Student: What are we starting from?

The target is an RNA 2',3'-cyclic phosphodiesterase from an unclassified Motiliproteus: MRLFTSIDLPEPMKQKIDEICWGLPRIRWLPSEQRHITLVFIGEVNPSQLSPIAKQLKMVQFPEFELNCHGIGSFRSGVLWLGVQLDQNLRNLEQAIRYQLSELKALKLGSRKFHPHITLGRMDHQNPPKLNNFLALNNNHRFTFSVTEFQLLSSQLSPKGARHYAEQTFTCL

The starting design is a 63-residue minibinder: MIIEFDNYDEAEAFINKKIKEHDKTKEPAEYLLSFKEGGQTLYVRLVFEEDDYYIPYFNKENL

Folding the sequences together gives this model.
């Protein structure tokens, strides 16, 4: 069972993001329903760990806060993304989740630095498209929304692609 | 501290050169670049971490 924690996006925002996801060759655009902001990736776990994980995550307390999303970027992997501004509330939420999960000795969390982002698509990292025109057209887009909850998601990979299932939702104070 | 380029292709060549250097050294590093496109200036933060890199792009107001 592959698990991660995530912030879902408002549906109108997903629709606006879809409107910019065109005009590049050699990219696989992410389906609208899969757009999200990953907080902490947990990875492959035994299904018996779902209940202990959910119990630890219930202990996370966080205020309602606004997220600002802007700027295009890429990772080495070829992921093209819309940036998420890492304010203190978002940083605190990610760190609180990491802390609670670290209490479970059965888990081995990665040590990667937190780079919050919204995946737009996956480019061929060996032959990526030129980004200059896409950036000139789209690098000015800005989105803001209120974070009131985060989710524990499971992912199932198949030859047809990934599917995400909401295992539990955790609401702000 | 901004390394200025006349166009995207020159900035990209610099980025690719630094990626090759980082693949050998694995040293953290950060570069702030700019290039011109369609009458505007775009900024690039090229960030190297131990085994990875990421490349955020910015307009001037978001530096």
């Amino acid at each position: 069972m592959r698990l991660f924690t995530s912030i879902d996006l408002p549906e109108p925002m997903k629709q606006k993001i879809d409107e910019i996801c065109w005009g590049l060759p050699r990219i696989r655009w992410l389906p609208s329903e899969q757009r999200h902001i990953t907080l902490v990736f947990i990875g492959e776990v035994n299904p018996s760990q779902l209940s202990p994980i959910a119990k630890q995550l219930k202990m996370v307390q966080f205020p309602e806060f606004e997220l600002n999303c802007h700027g295009i970027g890429s990772f080495r992997s070829g992921v093209l993304w819309l940036g998420v501004q890492l304010d203190q509330n978002l940083r605190n939420l990610e760190q609180a989740i990491r802390y609670q999960l670290s209490e479970l000795k059965a888990l081995k969390l990665g040590s990667r630095k937190f780079h919050p982002h919204i995946t737009l698509g996956r480019m061929d990292h060996q032959n990526p498209p030129k980004l200059n025109n896409f950036l000139a057209l789209n690098n000015n887009h800005r989105f803001t929304f209120s974070v009131t909850e985060f989710q524990l998601l499971s992912s199932q990979l198949s030859p047809k692609g990934a599917r995400h299932y909401a295992e539990q939702t955790f609401t702000c104070l | 501290m901004i390394i200025e380029f006349d166009n995207y292709d020159e900035a990209e060549a610099f980025i690719n050169k630094k990626i090759k250097e980082h693949d050998k050294t694995k040293e953290p590093a950060e570069y702030l670049l700019s290039f011109k496109e369609g009458g505007q200036t775009l900024y690039v933060r090229l960030v190297f971490e131990e085994d990875d890199y990421y490349i955020p792009y910015f307009n001037k107001e978001n530096l």

How do they fit together?

Tutor: All structures and binding effects here are computed predictions, not experimental measurements. The binder's fourth strand pairs with a target strand, with its Tyr53, Ile55 and Tyr57 making backbone hydrogen bonds to target Arg76, Ser74 and Ile72, respectively. Binder Tyr54 lies against target Phe75 and His115, and binder Pro56 against target Trp81. The binder's Tyr8, Glu37, Gln40, Leu42 and Tyr57 meet the target helix spanning Leu131 to Ala136, while acidic binder residues pair with target Arg76, Arg112 and Lys130. Each design is compared with the best one so far, the parent sequence.

Student: What happens with glutamate in place of the binder's Asp52?

Tutor: Predicted affinity decreases, so aspartate stays. On the fourth strand, Asp52 forms a salt bridge with target Arg112. Glutamate keeps the charge but hydrogen-bonds to the backbone of target Arg76 instead, suggesting that its extra length is a poor fit for the original pairing.

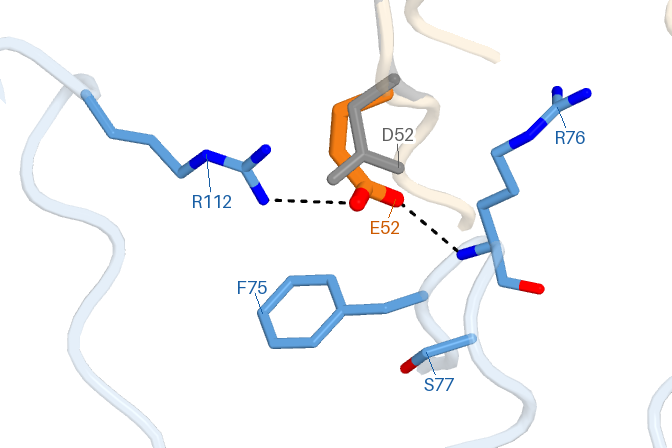
Glutamate (orange) in place of Asp52 (gray), with target Arg76, Arg112 and their neighbors in blue. Here and below, any dashes link polar atoms that lie close in one sampled model; a bond that most other predictions lack is treated as absent in the text.

Student: And lysine in place of Glu37, on the second strand?

Tutor: Predicted binding is greatly reduced, and the mutation is dropped. Glu37 hydrogen-bonds to target Asn132 and rests against it and Ala136. Lysine shifts to target Asn133, which probably leaves this helix less securely held.

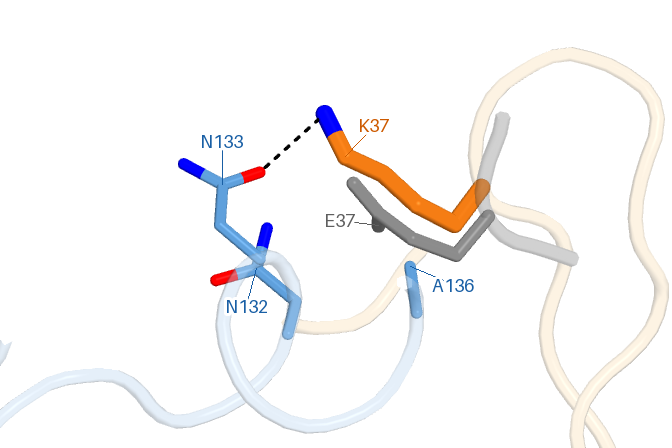
Lysine in place of Glu37, beside target Asn132, Asn133 and Ala136.

Student: What about glycine in place of Glu61 with glutamine in place of Asn62?

Tutor: Predicted binding is essentially unchanged, so the parent sequence stands. In the binder's tail, Asn62 touches target His70 and hydrogen-bonds to Arg142, whereas glutamine only grazes them. Glycine loses Glu61's faint contact with that arginine. These tail contacts seem to contribute little.

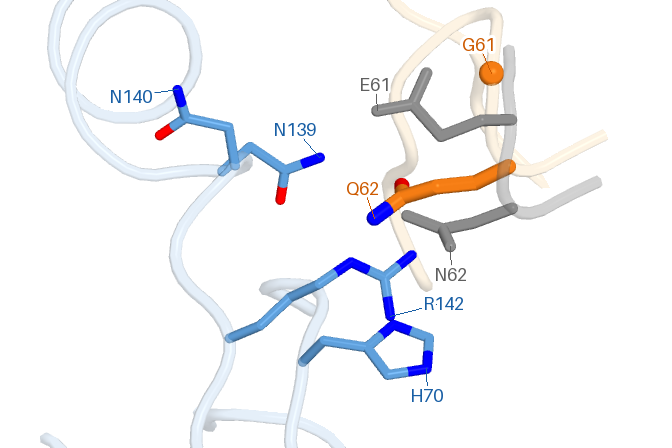
Glycine in place of Glu61 and glutamine in place of Asn62, near target His70, Asn139 and Arg142.

Student: How does isoleucine in place of Leu42 fare?

Tutor: The modelled interface improves, and this becomes the parent sequence. Both side chains reach from the third strand to target Leu135. Isoleucine branches close to the backbone and generally favors strands, which may help. The contacts alone don't explain the gain, and binder Tyr57 even loses its backbone hydrogen bond to target Asn139.

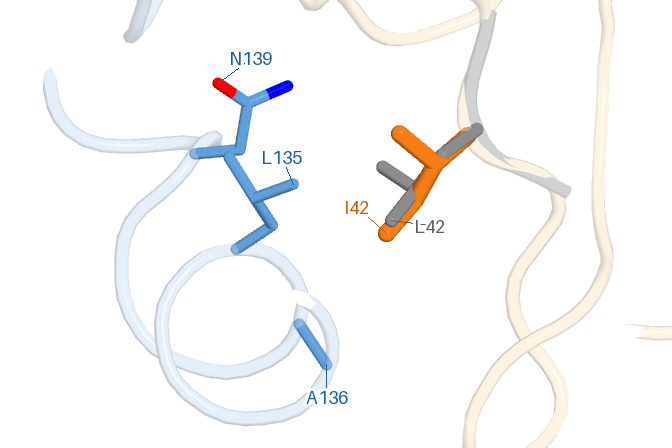
Isoleucine in place of Leu42, with target Leu135, Ala136 and Asn139.

Student: Suppose we put aspartate in place of Glu50 and tyrosine in place of Asn62?

Tutor: Predicted affinity increases, and both mutations join the parent sequence. Loop position 50 has no lasting target contact with either residue. Tyr62 lies against target His70, without asparagine's hydrogen bond to Arg142. An aromatic ring may suit that histidine better, but neither mutation can be credited separately.

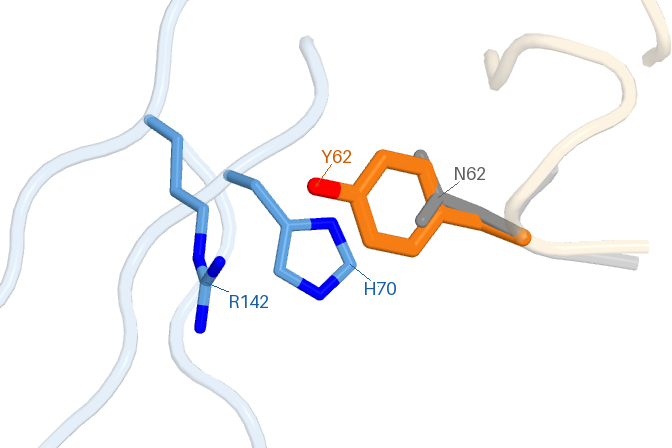
Tyrosine in place of Asn62, with target His70 and Arg142.

Student: What does leucine in place of Tyr57 do?

Tutor: It is expected to hurt badly, so tyrosine remains. Its ring spans target Ile72, Gly73, Leu131 and Leu135, linking strand and helix. Leucine keeps the backbone pairing but touches only Ile72, and binder Tyr8 also stops packing against target Leu131. Leucine appears too small for this hydrophobic patch.

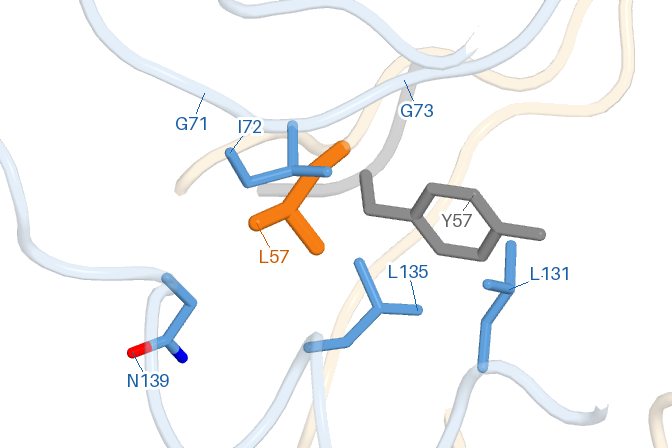
Leucine in place of Tyr57, among target Ile72, Gly73, Leu131 and Leu135.

Student: And leucine in place of Ile55, on the same strand?

Tutor: Predicted affinity stays about level, and isoleucine is retained. Either residue holds target Ser74 through the backbone, an interaction that a swap between similar aliphatic side chains need not disturb.

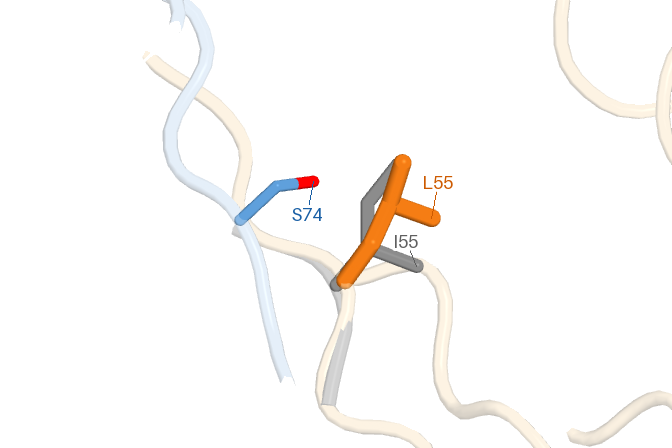
Leucine in place of Ile55, beside target Ser74.

Student: What about leucine in place of Glu37 plus tryptophan in place of Asp52?

Tutor: The modelled interface deteriorates, and neither is kept. Leu37 touches target Asn132, Leu135 and Ala136 but loses the hydrogen bond to Asn132. Trp52 spreads over target Phe75, Arg76, Ser77 and Arg112, giving up the salt bridges aspartate now makes with both arginines. Broader packing apparently fails to repay the lost polar pairing, though either mutation could be responsible.

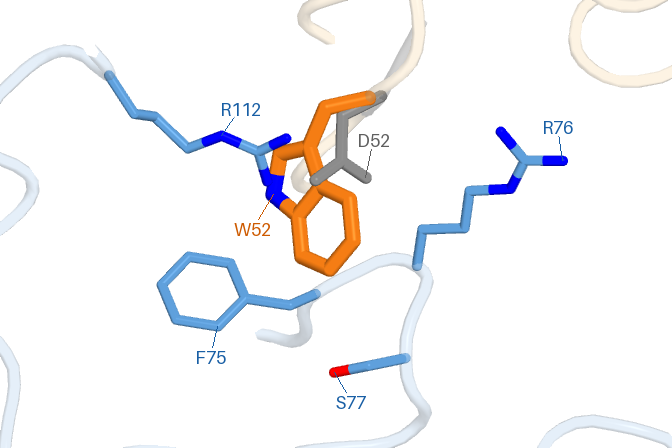
Tryptophan in place of Asp52, with target Phe75, Arg76, Ser77 and Arg112.

Student: On the binder's helix, how about arginine in place of Glu12 and serine in place of Asp23?

Tutor: Predicted binding hardly changes, and the parent sequence is kept. Glu12's salt bridge to target Lys130 disappears, as does Asp23's to target Arg76, and neither replacement settles against the target. Such bridges may be worth little when water competes for the charges.

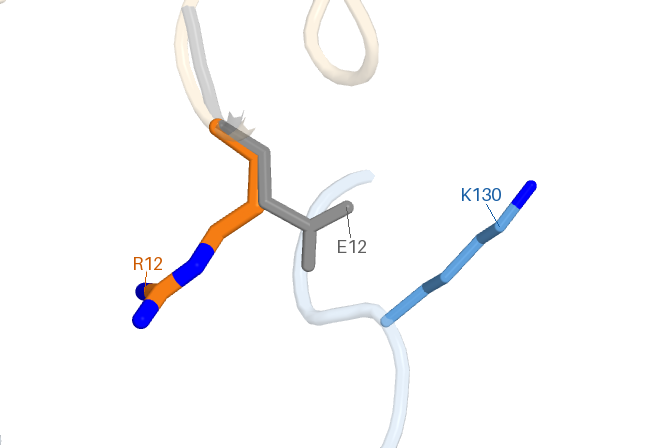
Arginine in place of Glu12, with target Lys130.

Student: What follows from histidine in place of Gln40 and glycine in place of Ile55?

Tutor: Predicted affinity decreases sharply, so both are discarded. On the third strand, histidine loses glutamine's packing and hydrogen bond with target Ala136. Gly55 still pairs with target Ser74, but binder Pro56 leaves target Trp81, and binder Tyr57 loses its packing and backbone bond with target Ile72. Flexible glycine may loosen the strand, although histidine could share the blame.

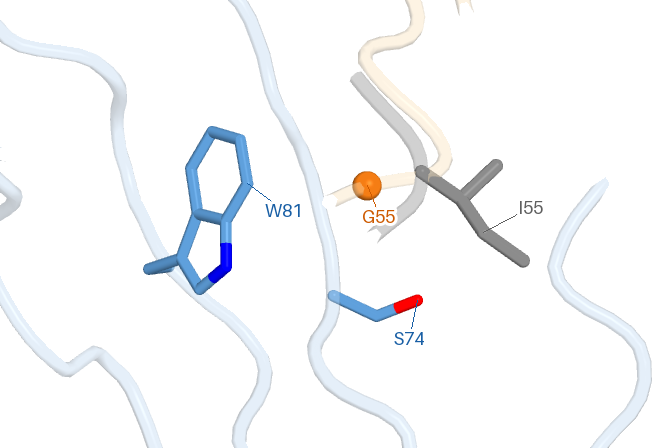
Glycine in place of Ile55, with target Ser74 and Trp81.

Student: And phenylalanine in place of Asn59?

Tutor: That is expected to hurt, and asparagine stays. In the parent sequence, this loop residue hydrogen-bonds to target Asn140. Phenylalanine's ring cannot do so and merely brushes target Asn139, so it seems poorly matched to this polar spot.

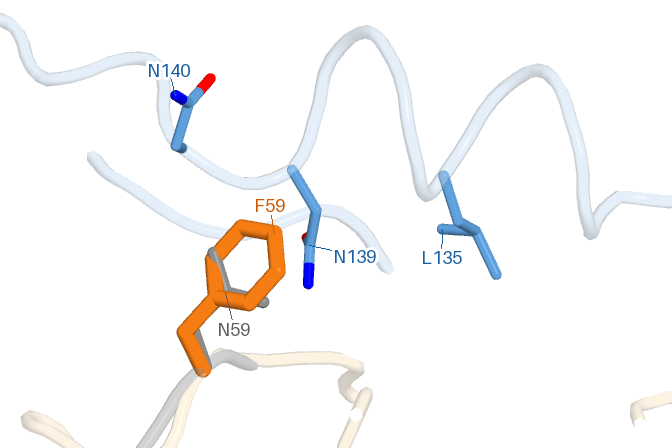
Phenylalanine in place of Asn59, near target Leu135, Asn139 and Asn140.

Student: How do asparagine in place of Asp51 and lysine in place of Tyr53 fare?

Tutor: The modelled interface deteriorates severely, and neither carries forward. Loop residue 51 loses only a glancing contact with target Arg76, and Lys53 still pairs with and lies against that arginine. The contacts therefore explain little. Removing an acid and an aromatic ring while adding positive charge beside an arginine is a plausible cause.

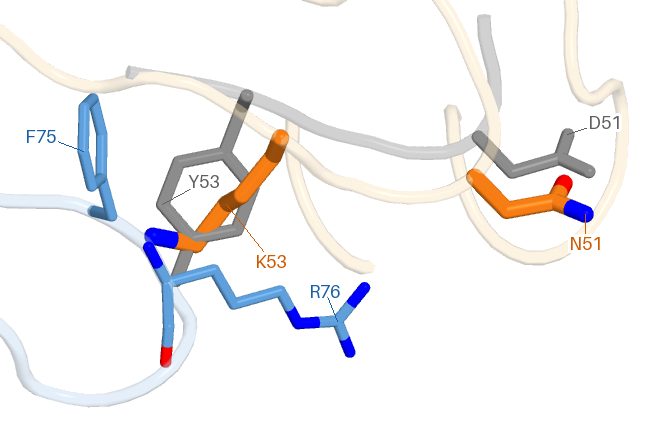
Asparagine in place of Asp51 and lysine in place of Tyr53, with target Phe75 and Arg76.

Student: What about tryptophan in place of Phe35 with aspartate in place of Glu49?

Tutor: Predicted binding is strongly reduced, so the parent sequence stands. On the second strand, Trp35 makes fuller contact with target Leu135, but binder Tyr8 loses its packing against target Leu131. On the third, the shorter Asp49 keeps the hydrogen bond to target His115 but loses the parent sequence's salt bridge to target Lys113. Crowding, shorter reach or both could be at fault.

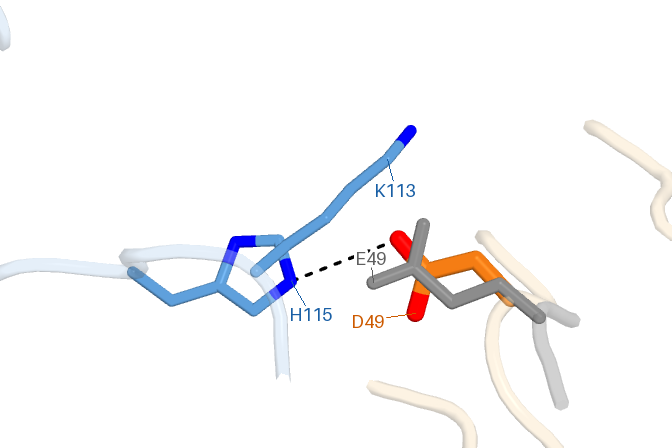
Aspartate in place of Glu49, with target Lys113 and His115.

Student: And tyrosine in place of Ile55?

Tutor: A large decrease in predicted affinity follows, so isoleucine remains. Tyrosine keeps the backbone pairing with target Ser74 and even adds packing and a hydrogen bond there, so the contacts don't account for the loss. Since leucine is tolerated, the position may prefer a medium-sized aliphatic side chain.

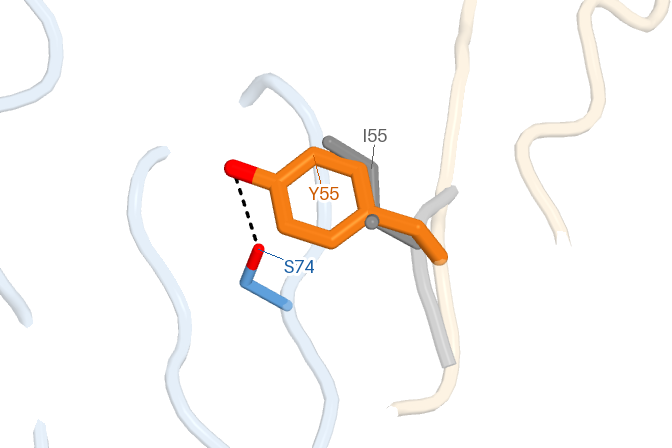
Tyrosine in place of Ile55, beside target Ser74.

Student: What happens with glutamate in place of Asp51 and leucine in place of Phe58?

Tutor: Predicted binding is reduced, and both are dropped. Before and after, binder residue 51 only skims target Arg76, and binder residue 58 only skims target Asn139. No interface cause is evident, though Phe58 might support the binder's own fold from the fourth strand.

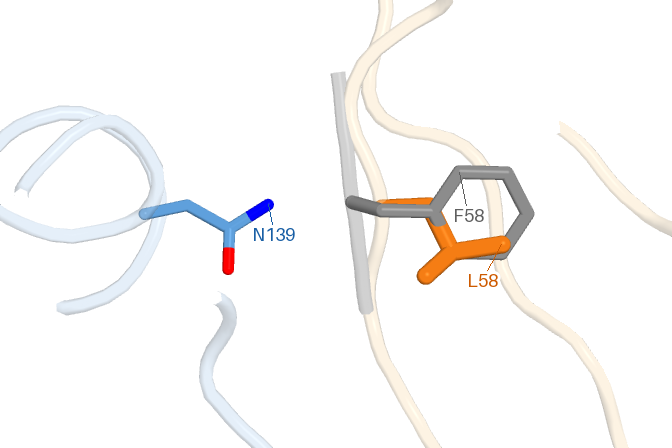
Leucine in place of Phe58, near target Asn139.

Student: How about tryptophan in place of His22 and phenylalanine in place of Pro56?

Tutor: The pair is expected to help, and both enter the parent sequence. From the helix, Trp22 reaches target Arg76, where histidine has no steady contact. Phe56 keeps proline's contact with target Trp81 and extends over target His70, Gly71 and Ile72, while binder Tyr54 also gains contact with that tryptophan. Aromatic rings suit both arginine and other rings, which may outweigh binder Lys26 coming close to the like-charged target Arg76. Each mutation's share is unknown.

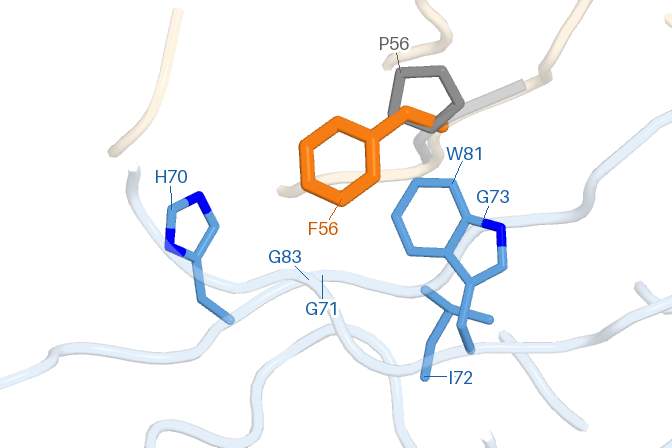
Phenylalanine in place of Pro56, with target His70, Gly71, Ile72 and Trp81.

Student: And lysine in place of Glu12 with leucine in place of Phe35?

Tutor: The modelled interface is about as good as before, and neither is adopted. Lys12 gives up the salt bridge to target Lys130, and Leu35 loses a faint touch on target Leu135. Again, Glu12's bridge looks dispensable.

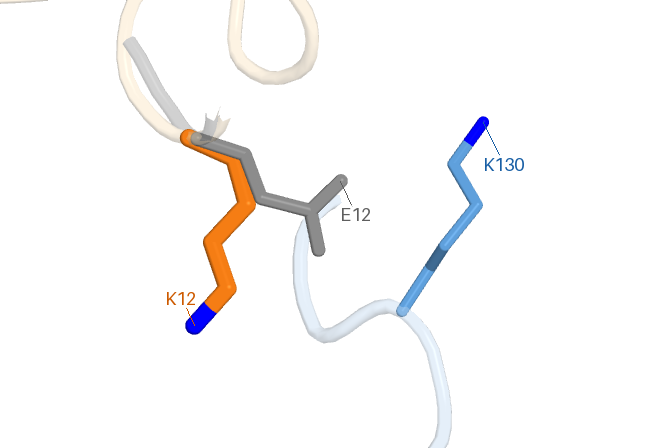
Lysine in place of Glu12, with target Lys130.

Student: What about lysine in place of Glu49 and tryptophan in place of Tyr57?

Tutor: Predicted binding is roughly unchanged, so the parent sequence stays. Lys49 loses the salt bridge to target Lys113. Trp57 preserves the backbone pairing and contacts with target Ile72, Leu131 and Leu135, adding Gly73 and Ser74. Another large ring seems acceptable here, although a gain from one mutation could mask a loss from the other.

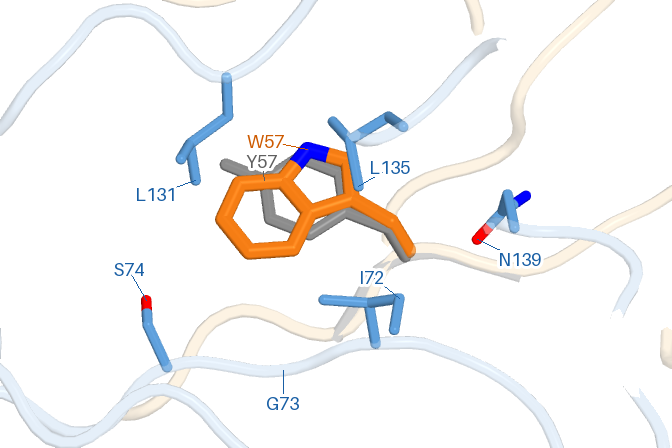
Tryptophan in place of Tyr57, among target Ile72, Gly73, Ser74, Leu131 and Leu135.

Student: Which design comes out best overall?

Tutor: The one carrying Trp22, Ile42, Asp50, Phe56 and Tyr62. Its predicted binding is greatly improved over the start, and its interface is modelled with confidence.

Its sequence is: MIIEFDNYDEAEAFINKKIKEWDKTKEPAEYLLSFKEGGQTIYVRLVFEDDDYYIFYFNKEYL

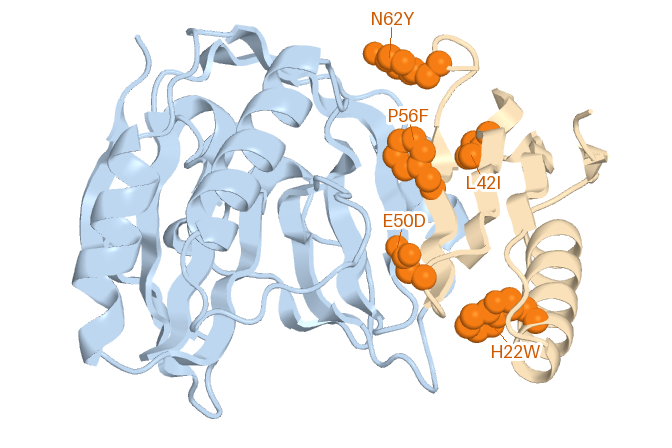
The final complex, with the target pale blue, the binder pale orange and side chains that differ from the start as orange spheres.

Student: So what does this target want from a binder?

Tutor: The predictions favor a strand paired with target Ile72, Ser74 and Arg76, with a large aromatic residue at binder position 57 reaching target Leu131 and Leu135. They favor isoleucine at binder position 42, and isoleucine or leucine at 55. Rings at 22, 56 and 62, facing target Arg76, Trp81 and His70, also look useful, though each arrives with a second mutation.

Among the binder's polar residues, the predictions support Glu37 against target Asn132, Asp52 against target Arg112 and Asn59 against target Asn140, whereas the salt bridges of binder Glu12 and Asp23 seem optional. They disfavor lysine at 37, glutamate at 52, tyrosine at 55, leucine at 57 and phenylalanine at 59. Paired mutations also cast doubt on lysine at 53 and glycine at 55. Extra bulk looks most promising where it extends packing while preserving the strand pairing and the key polar contacts.